# Designing a minibinder against SecB

Target, the protein-export protein SecB from Alphaproteobacteria: MSESFIHLNQGVQLNISAQYIKDFSFENPRAPTSLKLQHLQPSIKVNVDVEANKIYNNEEIFEVILKIRANAKTLESPLFLADLSYAGIFKLQKIEKTDTKTLLLTECPRLLFPFAREILANTTINGGFPPLVIQPIDFSAMYQQKIQSP

Starting binder, 67 residues: QWLVDLNMDPAEADVEYSVTEVVDKNGKPRKKYGFVMRKGNVTVSFEPLRVDDDPWQYRLSIERSPQ

The predicted pose of the binder on its target:
Amino acid sequence: MSESFIHLNQGVQLNISAQYIKDFSFENPRAPTSLKLQHLQPSIKVNVDVEANKIYNNEEIFEVILKIRANAKTLESPLFLADLSYAGIFKLQKIEKTDTKTLLLTECPRLLFPFAREILANTTINGGFPPLVIQPIDFSAMYQQKIQSP
Amino acid sequence: QWLVDLNMDPAEADVEYSVTEVVDKNGKPRKKYGFVMRKGNVTVSFEPLRVDDDPWQYRLSIERSPQ
Repeated sequence: MSESFIHLNQGVQLNISAQYIKDFSFENPRAPTSLKLQHLQPSIKVNVDVEANKIYNNEEIFEVILKIRANAKTLESPLFLADLSYAGIFKLQKIEKTDTKTLLLTECPRLLFPFAREILANTTINGGFPPLVIQPIDFSAMYQQKIQSP
Repeated sequence: QWLVDLNMDPAEADVEYSVTEVVDKNGKPRKKYGFVMRKGNVTVSFEPLRVDDDPWQYRLSIERSPQ
């Protein structure tokens, strides 16, 4: 009878009705040699894509996808490639005078991120590497930065 | 462990802002706002990826070279 909601500032309520891995790949193309290279300091590139899609035209129900791609390599050789799409279904209620797009692109990925972070850390350990640990991302700060023009 | 931190204080970085004008699928002009921040051997960037009726997708990127 009751739905669990996450209360945000300014009276906005979120319900997370589902969370799931939408797509996931991990490649260790130079194993077993790459295992000997983990003592070198790799270069690491990480992309974090945030995407929100409305599921139903007449409902405030959205799929938010946090897609994290991590590419670790030495100067001479790739080490691993990880590509995780982690998603959640969000229902918003009582959103008067609230920027729905900003909420979906900042608060929703913040809520998904700990789960995605744990999956990537475990996967890289299972790949034979030290765990990849991505620090919590201040999505709100990054998103608001784009609109601050000196 | 291999730590990655995408958070960077813009006050302590070299920041380059960008604005690109695009046309959405309805023919409406839109602006894509982005930035790149650089500090030492680390680059952090923001890029809007989809500019349909509303930009509902973006990318954060970090690259760190070994020291």

The starting binder met SecB through two strand pairings. Its strand 1 ran beside target residues P131 to Q135, and its strand 5 beside target I44 to A52. Other binder side chains faced the helices carrying target K101 to L105 and F139 to K146.

All structures and effects on binding here were computed predictions, not measurements. Each mutant was made from the best design so far, called the working design, and compared with it.

## The helical face

Versus the starting design, the P10D mutant was predicted to be a far weaker binder. Binder P10, in a loop, had rested against target Q145. The aspartate found no lasting partner, and binder N7 lost its hydrogen bonds to the backbone of target P136 and D138. Proline restricts the backbone, so it may have held this loop in shape. The mutation was dropped.

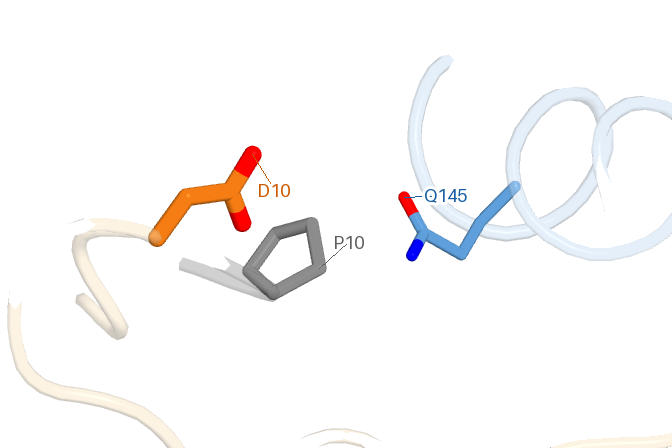
P10D beside target Q145, with the old side chain in gray, the new one in orange and target residues in blue. In every panel, a dashed line is a polar contact in that particular model; the text follows the consensus of the predictions, so the two can differ.

The binder bearing P55D was predicted to engage SecB more tightly than the working design. The proline, in strand 5, had only grazed target K101 and L105, whereas the aspartate formed salt bridges with target K101 and K146. A negative charge between these lysines plausibly explained the gain, and P55D was carried forward.

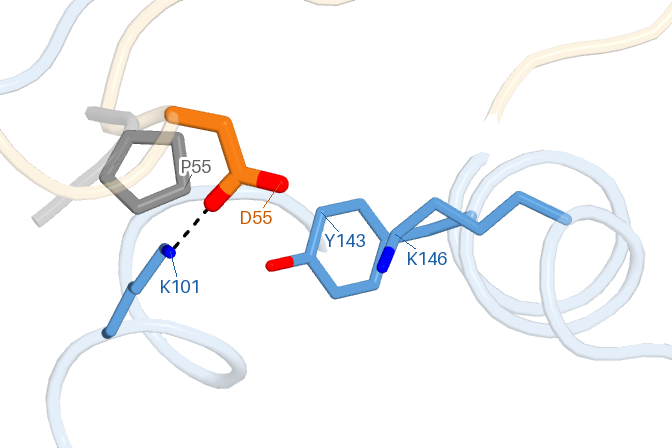
P55D with target K101, Y143 and K146.

Swapped into the new working design, Y17L impaired predicted binding and was set aside. The tyrosine, in strand 2, had lain against target Q145 and Q148. Leucine instead touched S149 and P150 at the target's C-terminus. A broad ring with a polar tip probably suited the glutamines better than a smaller aliphatic group did.

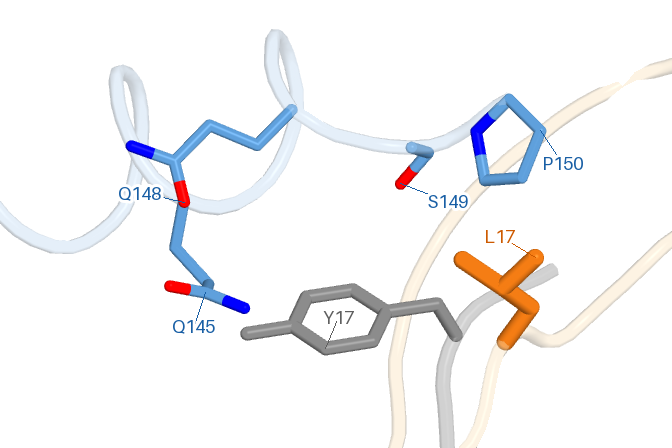
Y17L with target Q145, Q148, S149 and P150.

Compared with the working design, the F35D mutant was probably the weaker binder, and it was not kept. The phenylalanine, in strand 3, had covered target M142, Q145 and K146. Aspartate made a salt bridge with K146 but left the other two, and binder V4 lost its packing on target V46 and I134. The ion pair, even with some new contacts at the end of strand 5, apparently could not repay the lost nonpolar surface.

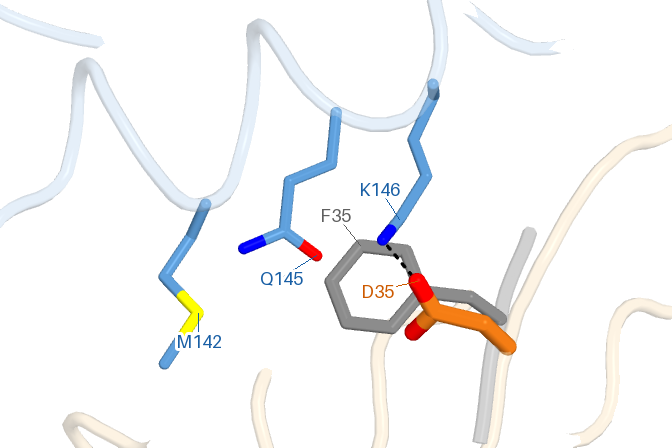
F35D with target M142, Q145 and K146.

## The strand pairing and its surroundings

With R59D, the binder was expected to engage SecB less tightly than the working design. In strand 5, the arginine had packed against target N47 and D49 and formed a salt bridge with D49, despite lying near the like-charged target R69. Aspartate hydrogen-bonded to N47, while binder S61 lost its own bond to that residue. It also placed a negative charge beside D49, and turning attraction into repulsion was the likely cost. Arginine stayed.

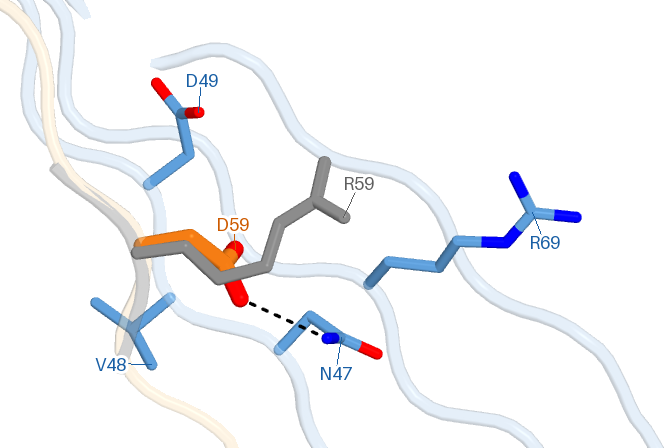
R59D with target N47, V48, D49 and R69.

Introducing N7E left predicted binding about the same, so the working design was unchanged. The loop asparagine had hydrogen-bonded to the backbone of target P136 and D138, while glutamate made no persistent contact. Either those bonds were worth little, or new contacts elsewhere, from binder R50 to target E51 and binder D54 to target K54, offset them. Their loss alone was therefore unlikely to explain P10D.

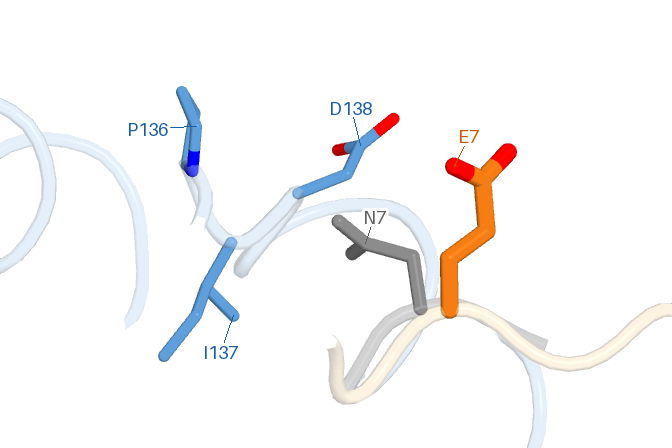
N7E with target P136, I137 and D138.

Against the working design, the L60P mutant was predicted to bind far more weakly and was discarded. Binder L60, midway along strand 5, had paired its backbone with target V48 and packed against target F139 and M142. The mutant could not be placed on SecB with confidence, so its contacts were uncertain. Proline lacks an amide hydrogen and fits poorly within a β-strand, which probably disrupted the pairing.

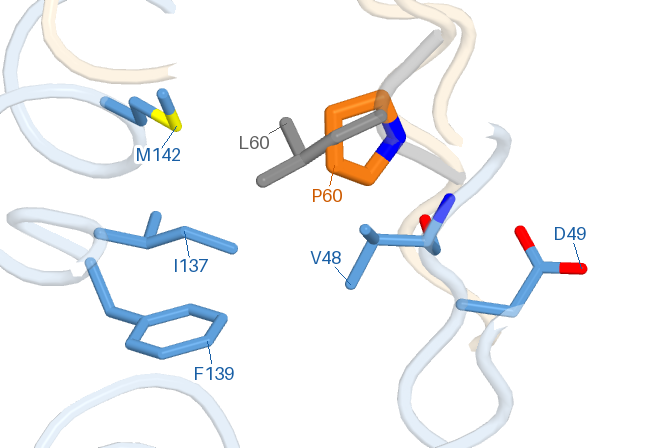
L60P with target V48, D49, I137, F139 and M142.

The Q57G mutant held SecB about as tightly as the working design in the prediction, and was not adopted. The glutamine, also in strand 5, had leaned on target E51, whereas glycine only brushed target V50, E51 and L105. Binder F46 and L49 gained contacts with target M142 and D49, respectively. The glutamine side chain seemed dispensable in this setting.

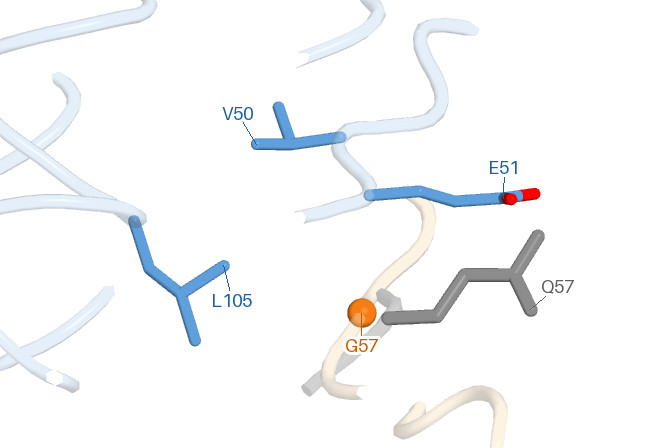
Q57G with target V50, E51 and L105.

Placed in the working design, L60F weakened modelled binding and was rejected. Like leucine, phenylalanine packed against target F139 and M142, but the binder shifted, and this residue's backbone paired with target V50 instead of V48. Binder W56 lost its backbone bond to target A52, and binder F35 left target M142, although binder L6 and M8 gained packing. The ring was probably too bulky for the original strand register.

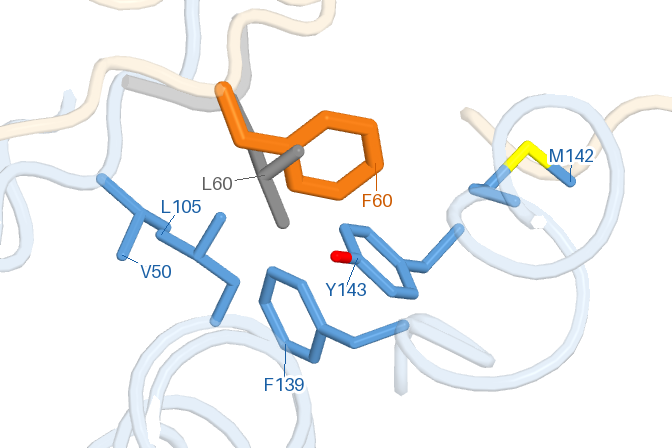
L60F with target V50, L105, F139, M142 and Y143, the old binder laid onto the new pose.

## Strand 4 and the binder's N-terminus

Relative to the working design, the L49R mutant was likely the weaker binder, so leucine stayed. This strand 4 leucine had made only glancing contact with target D49. Arginine might have paired with that carboxylate, but it formed no stable contact with SecB. The contacts did not explain the decline.

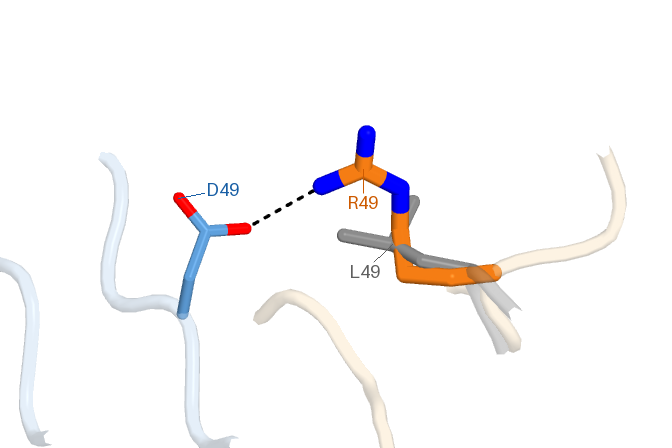
L49R with target D49.

Carrying Q1R, the binder was predicted to grip SecB about as tightly as the working design. Glutamine and arginine both rested on target P131 and V133, nonpolar residues that offered the new charge no partner. The mutation was not retained.

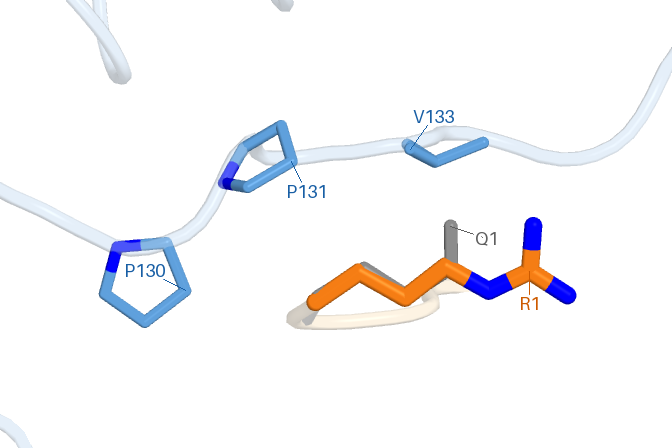
Q1R with target P130, P131 and V133.

Substituting L3E made no clear difference to computed binding, and it was not kept. The strand 1 leucine had packed on target V133 and Q135, which glutamate scarcely reached. That packing seemed to contribute little.

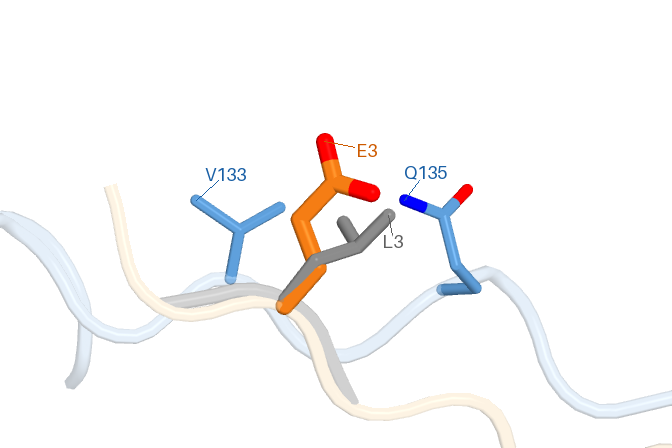
L3E with target V133 and Q135.

Versus the working design, the Q1L mutant was probably an equally good binder. Leucine touched target P131 and V133 just as glutamine had, so extra hydrophobicity at the chain's end brought no evident benefit. Glutamine stayed.

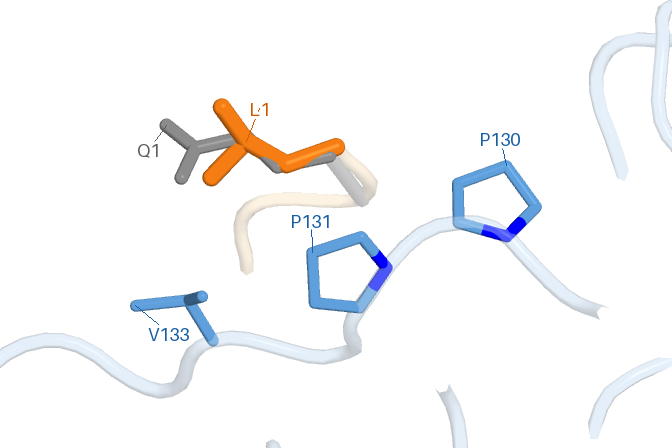
Q1L with target P130, P131 and V133.

The binder bearing P48E was modelled as engaging SecB more tightly than the working design. The strand 4 proline had made no sustained contact, whereas glutamate packed against target K146 and formed a salt bridge with it. Binder D54 also gained a backbone hydrogen bond to target K54, and binder Q57 a hydrogen bond to target D49. Unlike F35D, this mutation reached K146 without sacrificing an aromatic contact, and removing proline may also have helped the strand. P48E joined P55D in the working design.

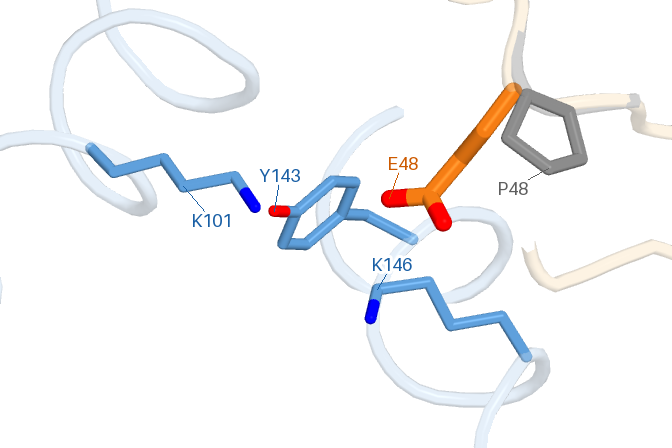
P48E with target K101, Y143 and K146.

Swapped into this working design, L3A did not appreciably alter predicted binding and was left out. Leucine had packed on target V133, while alanine only skimmed V133 and Q135. As with L3E, the position appeared not to need a large nonpolar side chain.

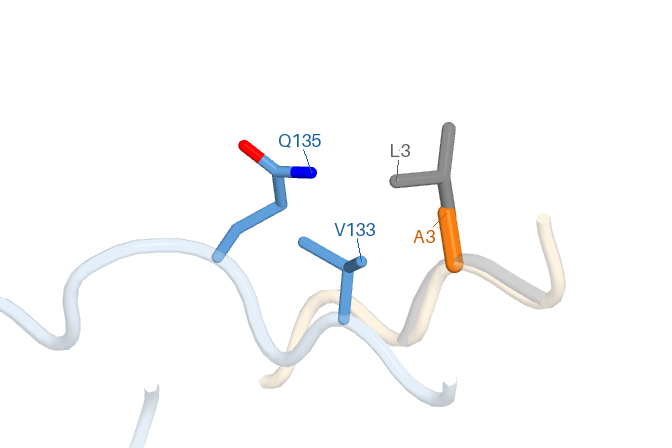
L3A with target V133 and Q135.

Compared with the working design, the Q1D mutant was expected to bind about equally well, and it too was passed over. The shorter aspartate kept glutamine's contact with target P131 but lost the one with V133. Position 1 had thus tolerated positive, nonpolar and negative replacements.

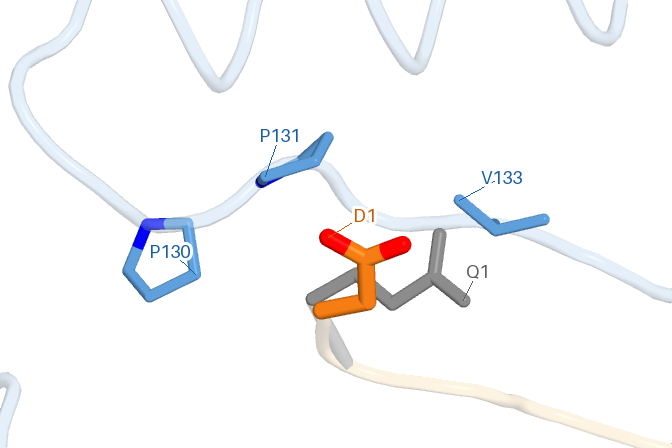
Q1D with target P130, P131 and V133.

With F46Y, the binder was predicted to hold SecB less tightly than the working design. The strand 4 phenylalanine had packed against target Y143 and K146. Tyrosine hydrogen-bonded to target K101 and packed on L105 and Y143, in a shifted pose. Binder L6 and M8 gained contacts, but binder V4, P10 and Y17 lost theirs with target I134, Q145 and Q148, respectively. Accommodating the hydroxyl seemed to cost more than its bond returned, and phenylalanine stayed.

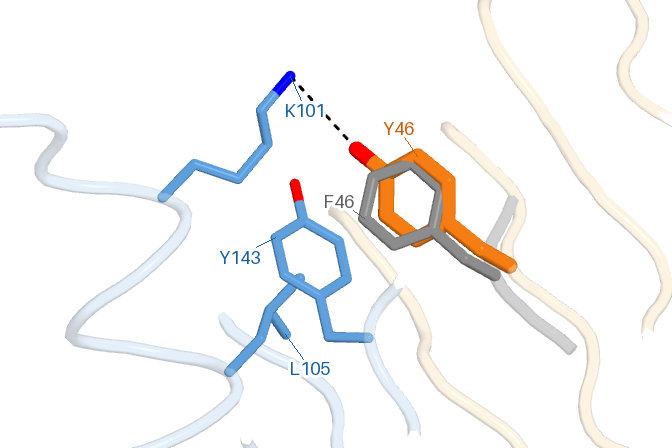
F46Y with target K101, L105 and Y143, the old binder laid onto the new pose.

## The interface as a whole

The best design carried P55D and P48E: QWLVDLNMDPAEADVEYSVTEVVDKNGKPRKKYGFVMRKGNVTVSFEELRVDDDDWQYRLSIERSPQ

It was predicted to bind far better than the starting design, with a confidently modelled interface. E48 kept its salt bridge with target K146, but D55 showed no steady contact in this structure, leaving its lasting role less certain.

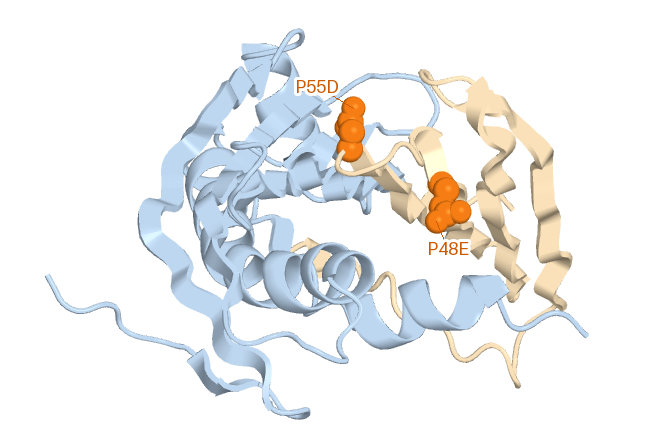
The final complex, with SecB in pale blue, the binder in pale orange and the side chains that differ from the start as orange spheres.

The predictions favored a binder that paired with both target strands and covered the nonpolar surface nearby. Binder W2 and V4 anchored strand 1, while W56, Y58, L60 and I62 anchored strand 5, although of these only L60 was varied. Position 60 did best with leucine against target F139 and M142. On the helical face, the preferred residues were phenylalanine at 35 and 46, tyrosine at 17 and proline at 10.

Charge was favored where it complemented SecB without displacing packing: acidic residues at binder positions 48 and 55, toward the target's lysines, and arginine at 59, opposite target D49. Positions 1, 3, 7 and 57 tolerated the replacements tried. The predictions argued against proline or extra bulk at 60, a hydroxyl on the ring at 46, arginine at 49, and aspartate at 10, 35 or 59.